# Mutating a minibinder against a Streptomyces barstar family protein

The target is a barstar family protein from Streptomyces.

Target sequence: MTEGPEVRGSHCRTALDLFAEWAEVLGFPEYFGHNWDAFEECLRTVTGSADGPLTVLVRDAGLLLVDEDPRQLATFLAIVDTVTQEAGFTLRSDQAA

Starting binder sequence: SNLTDEEAYELGKFQSPEYIVNVYIDIRQEIRENGNDDREFLVQMEMEEYGLTYDEAKLIVEYLLKIIQ

Folding the sequences together gives this model.
Amino acid sequence: MTEGPEVRGSHCRTALDLFAEWAEVLGFPEYFGHNWDAFEECLRTVTGSADGPLTVLVRDAGLLLVDEDPRQLATFLAIVDTVTQEAGFTLRSDQAA
Amino acid sequence: SNLTDEEAYELGKFQSPEYIVNVYIDIRQEIRENGNDDREFLVQMEMEEYGLTYDEAKLIVEYLLKIIQ
Repeated sequence: MTEGPEVRGSHCRTALDLFAEWAEVLGFPEYFGHNWDAFEECLRTVTGSADGPLTVLVRDAGLLLVDEDPRQLATFLAIVDTVTQEAGFTLRSDQAA
Repeated sequence: SNLTDEEAYELGKFQSPEYIVNVYIDIRQEIRENGNDDREFLVQMEMEEYGLTYDEAKLIVEYLLKIIQ
């Protein structure tokens, strides 16, 4: 029994797979365009709508975007950190200290 | 904040990129829980956690601290 939303890094190896996994887990709207600008907007909206901080647990985080150009991971992290600071999003890992 | 093109290109240089997300999470947790953003402390923490070399841990931590600012 998990206590909140989890994403599986094994299902996020490409950007398109990441968009699908996160949209399913966080309930992004059906009109969500699978691109980074839309991802940021949806993550911000979902985070801002939560009762309290929104935390997502990432399993196998080393697999996130592993099949993409490294710039994709940099874009993902910049978005995550922006939403963390603006709206109270928090990323957790099953492998972090 | 958005990464510059140079910062995004710098991420392509890592020899152990599979640790980048976990190191990001560790750093944010340490800052959130303890207010501790000391570079050398964070570098040592990540070396011990993942068995990274000093040079690789330092490269990852320094890059991520730029994102976190």

All structures and outcomes here are computed predictions, and none has been confirmed by experiment.

## N22S

Shortening Asn22, in the binder's second helix, to serine gives a variant that ranks lower than the starting design. The asparagine hydrogen-bonds to target Ser93 and Gln95, whereas serine only grazes Ser93, probably because its hydroxyl lacks the reach of the amide. Packing elsewhere shows both gains and losses, but the missing hydrogen bonds are the simplest explanation. Asn22 stays.

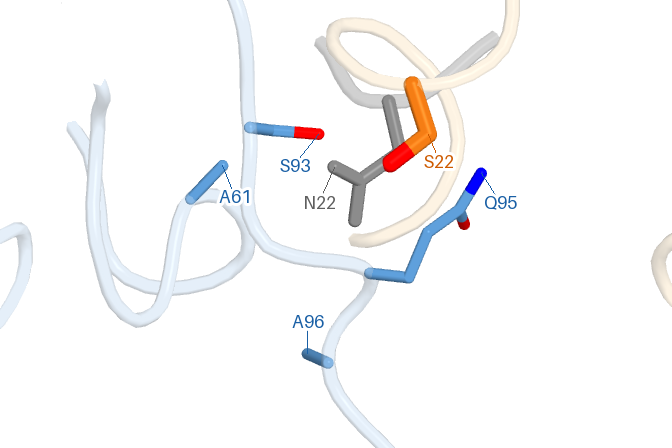
N22S beside target Ala61, Ser93, Gln95 and Ala96, with the old side chain gray, the new one orange and target residues blue. Throughout, dashed lines are the polar contacts of just the one model drawn; some don't hold up in repeat predictions, and the text doesn't count them.

## Y50R

With arginine in place of Tyr50 in the third helix, the binder scores about level with the starting design. Tyrosine brushes Gln95, Ala96 and Ala97 at the target's C terminus, and arginine exchanges this for a hydrogen bond to the Gln95 backbone. A bond to a chain end may be worth little, since such ends tend to be mobile and well solvated. The mutation is not kept.

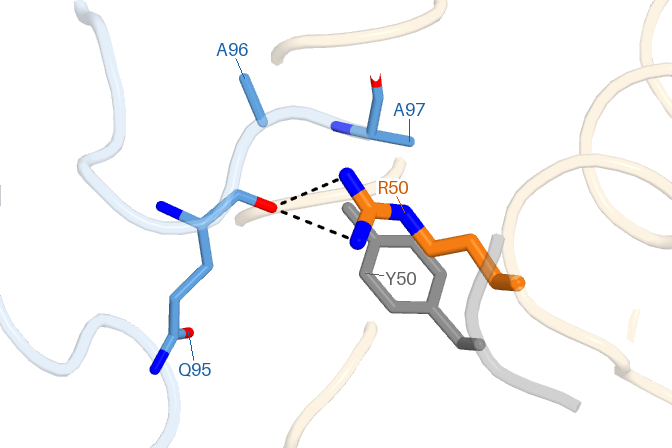
Y50R with target Gln95, Ala96 and Ala97.

## V21Y

Val21 in the binder's second helix becomes tyrosine, and predicted affinity falls sharply. Valine nestles against the nonpolar target residues Ala61, Leu64 and Leu73. Tyrosine leaves Leu73, extends to Val58, Leu91 and Ser93, and hydrogen-bonds to the target backbone at Arg92. The binder also shifts, and among other changes its Tyr24 loses target Val80. The ring seems too large for the original fit, whatever new contacts it makes, and the starting design stands.

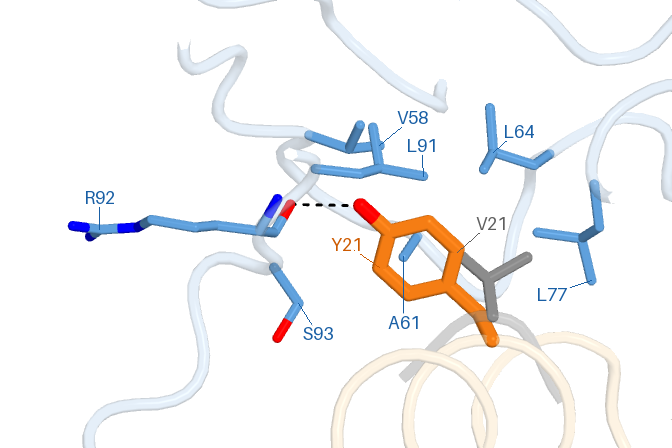
V21Y among target Val58, Ala61, Leu64, Leu91, Arg92 and Ser93.

## Y24I

Replacing Tyr24, a turn further along the same helix, with isoleucine puts the variant far behind in the prediction. Tyrosine lies against target Leu77, Val80 and Asp81 and hydrogen-bonds to Asp81. With isoleucine, the binder cannot be placed reliably on the target. The shorter, branched side chain offers neither a broad ring nor a hydroxyl, and either loss could matter. Tyr24 is retained.

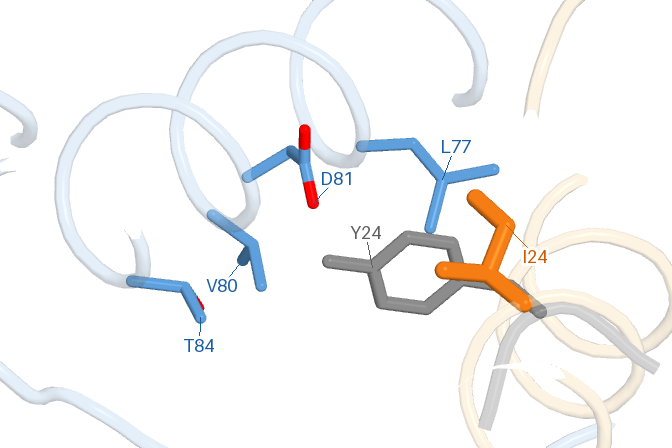
Y24I superimposed on the earlier design's placement, with target Leu77, Val80, Asp81 and Thr84.

## Q15F

Changing Gln15, in the loop before the binder's second helix, to phenylalanine yields a variant that scores above the starting design. Neither residue makes a lasting contact with the target. Elsewhere, binder Tyr9 settles against target Asp69, Pro70 and Arg71, while binder Leu11, Val21 and Asn22 lose their contacts with target Ala74, Leu64 and Gln95, respectively. The effect looks indirect, perhaps a change in the loop that adjusts how the first helix lies. Q15F is carried forward in the best design so far.

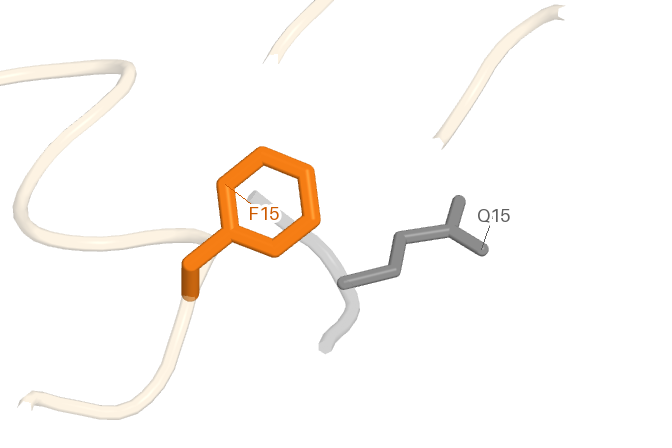
Q15F with the old binder superimposed on the new placement and no target residue near enough to draw.

## Y50I

On the Q15F background, isoleucine at binder position 50 leaves predicted affinity essentially unchanged. Tyrosine here only skims target Ala97, and isoleucine does the same. Taken with the arginine variant, this suggests that the interface depends little on this third-helix side chain. Tyr50 remains.

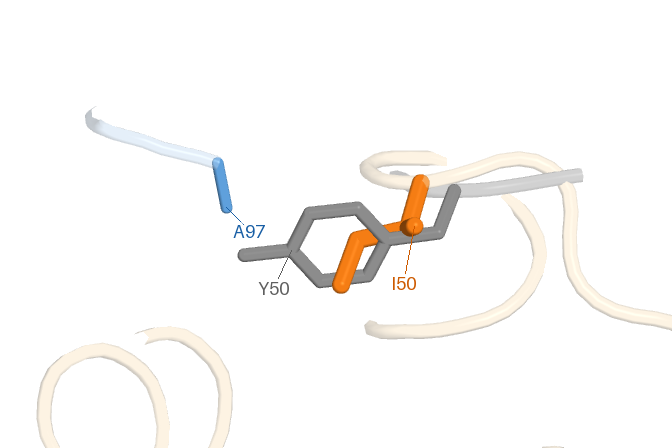
Y50I next to target Ala97.

## P17V

When Pro17, early in the second helix, becomes valine, the binder is predicted to bind more tightly than with Q15F alone. Proline rests on target Gly62. Valine keeps that contact and also reaches Leu64, Val66 and Leu73, a hydrophobic patch well suited to its branched aliphatic side chain.

Further away, binder Ile68 gains a backbone hydrogen bond to target Gln85, while binder Tyr9, Lys13 and Glu18 part from target Asp69, Pro70 and Gln95, respectively. Better coverage of the patch is the likeliest source of the gain. The best design so far now carries Q15F/P17V.

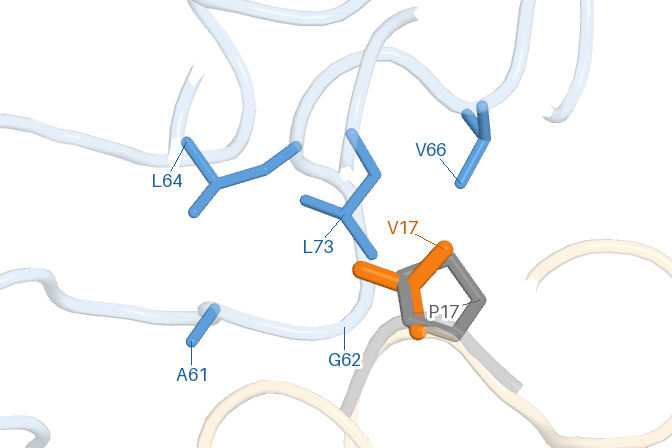
P17V with target Ala61, Gly62, Leu64, Val66 and Leu73.

## D26E

Lengthening Asp26 in the binder's second helix to glutamate makes the variant score below Q15F/P17V. Aspartate hydrogen-bonds to the backbone of target Ala97 in the starting design, but on this background neither acid holds a persistent target contact. Binder Tyr9 picks up target Asp69, and target Gln85 meets binder Arg28 while losing its hydrogen bond with binder Ile68. These small changes give no clear cause, and Asp26 is kept.

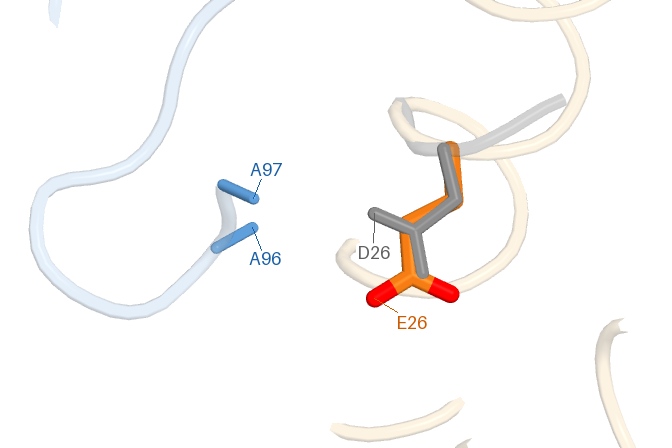
D26E near target Ala96 and Ala97.

## L3K

Lysine replaces Leu3 in the binder's N-terminal loop, and the variant ranks far lower than the best design so far. Leucine makes only glancing contact with target Ala74, and lysine has no stable partner on the target. Binder Tyr9 and Ile67 come away from target Pro70 and Ala74, respectively, although other contacts form. Leucine may help organize this end of the binder in a way that a charged side chain cannot. It stays.

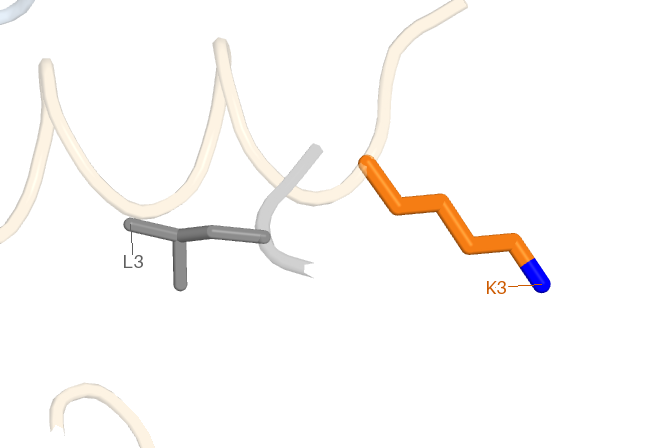
L3K with the old binder overlaid on the new placement and no target residue within drawing range.

## L52F

Putting phenylalanine at Leu52, in the loop between the binder's third and fourth helices, makes no appreciable difference to the ranking. Neither side chain engages the target. Binder Tyr9 regains target Asp69, and binder Ile68 loses its hydrogen bond to target Gln85, which suggests that this bond alone is not decisive. The mutation is set aside.

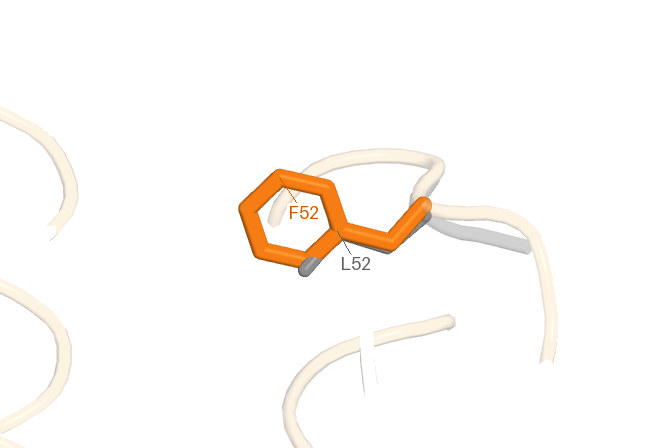
L52F, with no target residue close enough to show.

## K58A

Trimming Lys58 in the binder's fourth helix to alanine gives a variant on a par with the best design so far. Neither residue has a sustained contact with the target, so the long chain and its positive charge appear dispensable for the modelled interface. Q15F/P17V continues unchanged.

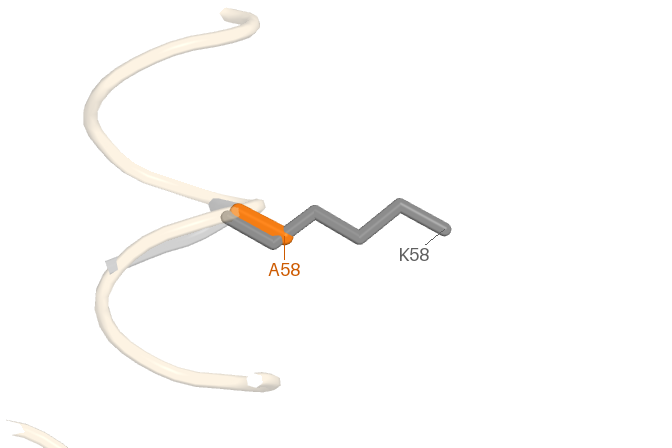
K58A, with no target residue near enough to appear.

## R28Y

With tyrosine in place of Arg28 in the second helix, the binder is predicted to bind much more weakly. Arginine forms a salt bridge with target Asp81, the same carboxylate that accepts a hydrogen bond from binder Tyr24. The neutral replacement finds no lasting contact, and the binder adopts a different position on the target. The charge pair probably helps set its orientation, and Arg28 is retained.

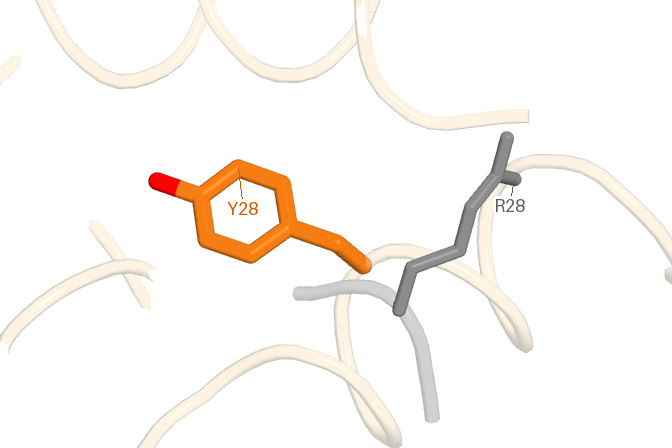
R28Y with the old binder superimposed on the new placement and no target residue close enough to draw.

## Q29V

Gln29, the next residue in that helix, becomes valine, and predicted affinity holds steady. Neither glutamine nor valine contacts the target consistently. Adjacent helical residues point in quite different directions, which may be why a polar-to-nonpolar swap is tolerated right beside the salt bridge. It is not carried forward.

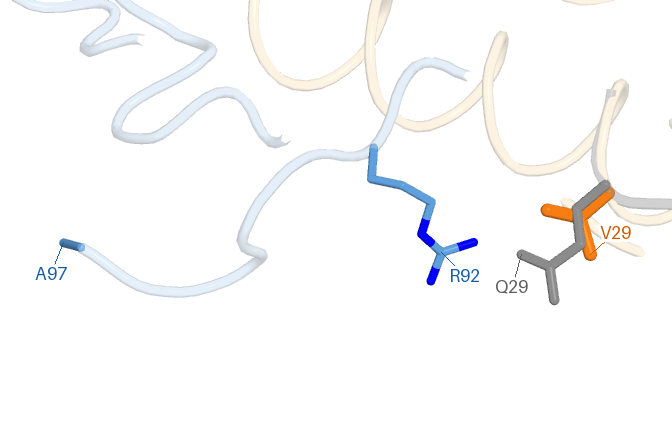
Q29V with target Arg92 and Ala97.

## L3A

Cutting binder Leu3 back to alanine leaves the variant far behind Q15F/P17V in the prediction. The loop's light touch on target Ala74 disappears, while binder Asp5 and Val21 gain packing against target Arg71 and Leu73, respectively. These contacts do not explain so large a drop. Because alanine and lysine both fare badly, loss of leucine's hydrophobic bulk, possibly needed within the binder, is a better guess than an unwelcome charge. Leu3 remains.

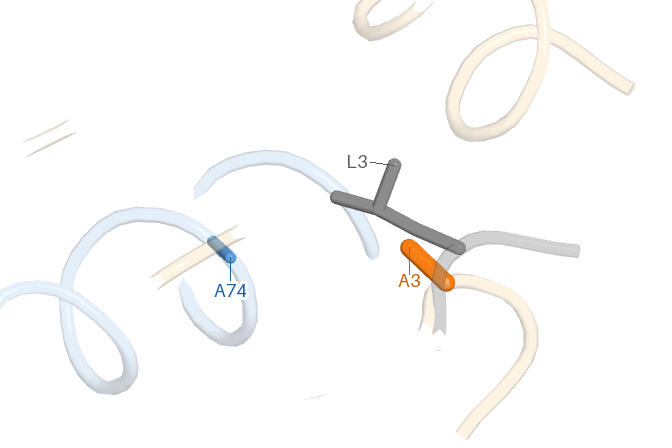
L3A beside target Ala74.

## V21A

Reducing Val21 in the binder's second helix to alanine causes a steep fall in predicted affinity. In the best design so far, valine sits against target Ala61; without its methyl branches, the prediction finds no dependable arrangement for the complex. Alongside the tyrosine result, this points to a site with a narrow size preference, underfilled by alanine and crowded by a ring. Val21 is kept.

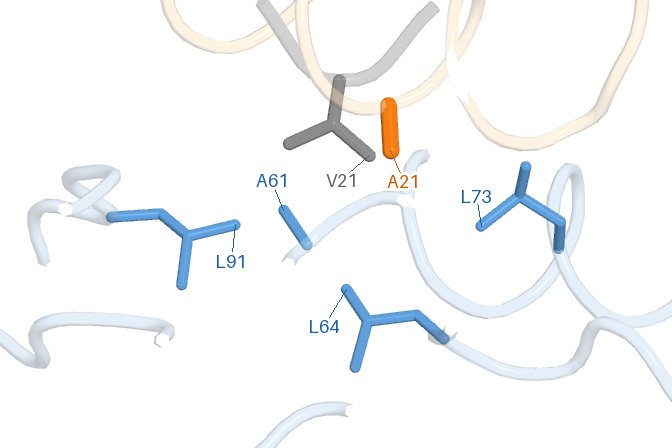
V21A among target Ala61, Leu64, Leu73 and Leu91.

## I25V

Exchanging Ile25 in the binder's second helix for valine produces a variant that ranks about equal to the best design so far. Isoleucine lies along target strand residues Leu91, Arg92 and Ser93. Valine gives up Ser93 but keeps the rest, while binder Val21 and Asn22 gain contacts with target Leu73 and Gln95, respectively. The smaller branched side chain seems sufficient, but brings no advantage, so Ile25 stays.

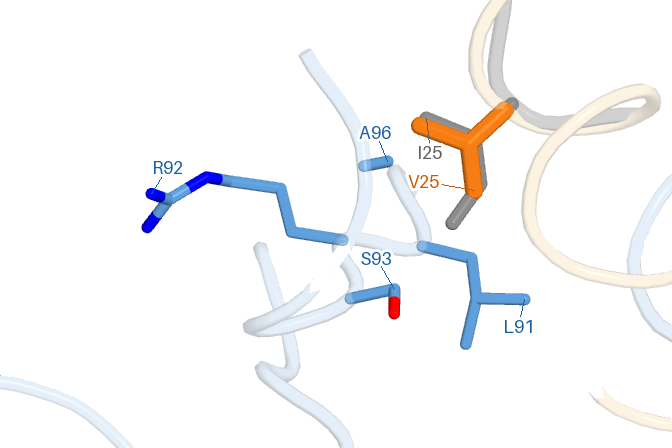
I25V with target Leu91, Arg92, Ser93 and Ala96.

## D26N

Converting binder Asp26 to its neutral counterpart, asparagine, lowers predicted affinity. Neither side chain holds on to the target. Binder Glu18 and Val21 gain target Gly62 and Leu73, respectively, and binder Ile68 loses its bond to target Gln85, though L52F loses that bond without penalty. Since glutamate also ranks lower, both the length and the charge of aspartate may matter in this helix, for reasons the contacts do not reveal. Asp26 is retained.

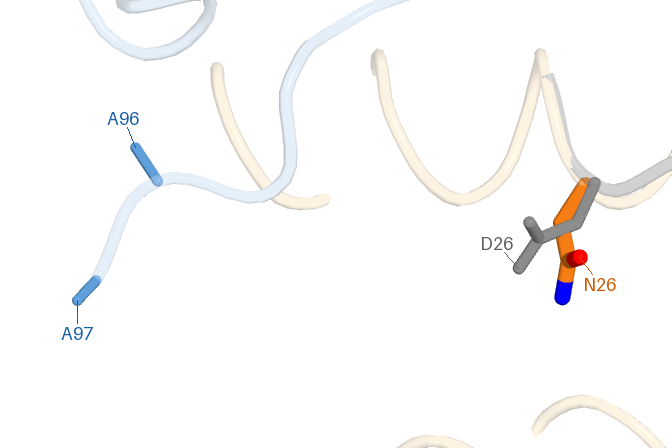
D26N near target Ala96 and Ala97.

## R28L

Leucine takes the place of binder Arg28, and the variant scores far below the best design so far. An aliphatic side chain cannot form the salt bridge with target Asp81, and no reliable placement of the binder emerges. Leucine is normally comfortable in a helix, so, as with tyrosine, losing the long, positively charged side chain is the likely cause. Arg28 stays.

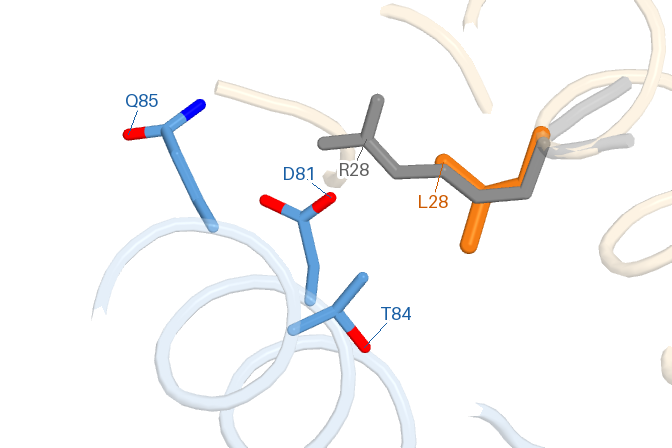
R28L with target Asp81, Thr84 and Gln85.

## The final design and what the target favors

The best design overall is Q15F/P17V, which ranks far above the starting design and has a confidently predicted interface.

Final binder sequence: SNLTDEEAYELGKFFSVEYIVNVYIDIRQEIRENGNDDREFLVQMEMEEYGLTYDEAKLIVEYLLKIIQ

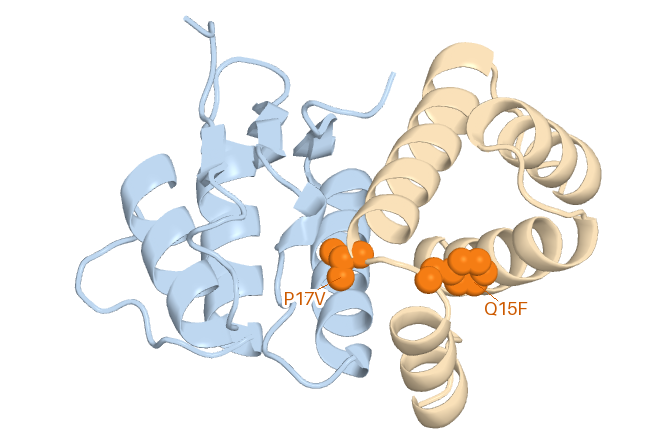
The final complex, with the target pale blue, the binder pale orange and the side chains that differ from the start as orange spheres.

The predictions favor a binder whose second helix combines closely fitted nonpolar side chains with specific polar partners. Binder Val17 covers target Gly62, Leu64, Val66 and Leu73, with binder Ile20 also on Leu73 and binder Val21 on target Ala61. Binder position 25 accepts isoleucine or valine against the target strand, where binder Asn22 offers an amide to Ser93. Binder Tyr24 spans target Leu77, Val80 and Leu91 and hydrogen-bonds to target Asp81, which also calls for the positive charge of binder Arg28.

Other helices flank this core, although their contacts are not tested by direct mutation. Binder Asp5 forms a salt bridge with target Arg71, binder Ala8 and Tyr9 pack around the target's Pro70–Arg71 segment, and binder Ile67 and Ile68 lie along the target helix from Ala74 to Gln85.

The predictions disfavor alanine or tyrosine at binder position 21, serine at 22, isoleucine at 24 and uncharged replacements at 28. They also prefer Leu3, Phe15 and Asp26 in the binder despite little or no direct contact, so a residue off the interface is not automatically free to change. The mutations tried at binder positions 29, 50, 52 and 58 make little difference. Above all, the predictions favor covering the target's hydrophobic patch with modest, branched side chains while preserving the tyrosine and arginine that meet its Asp81.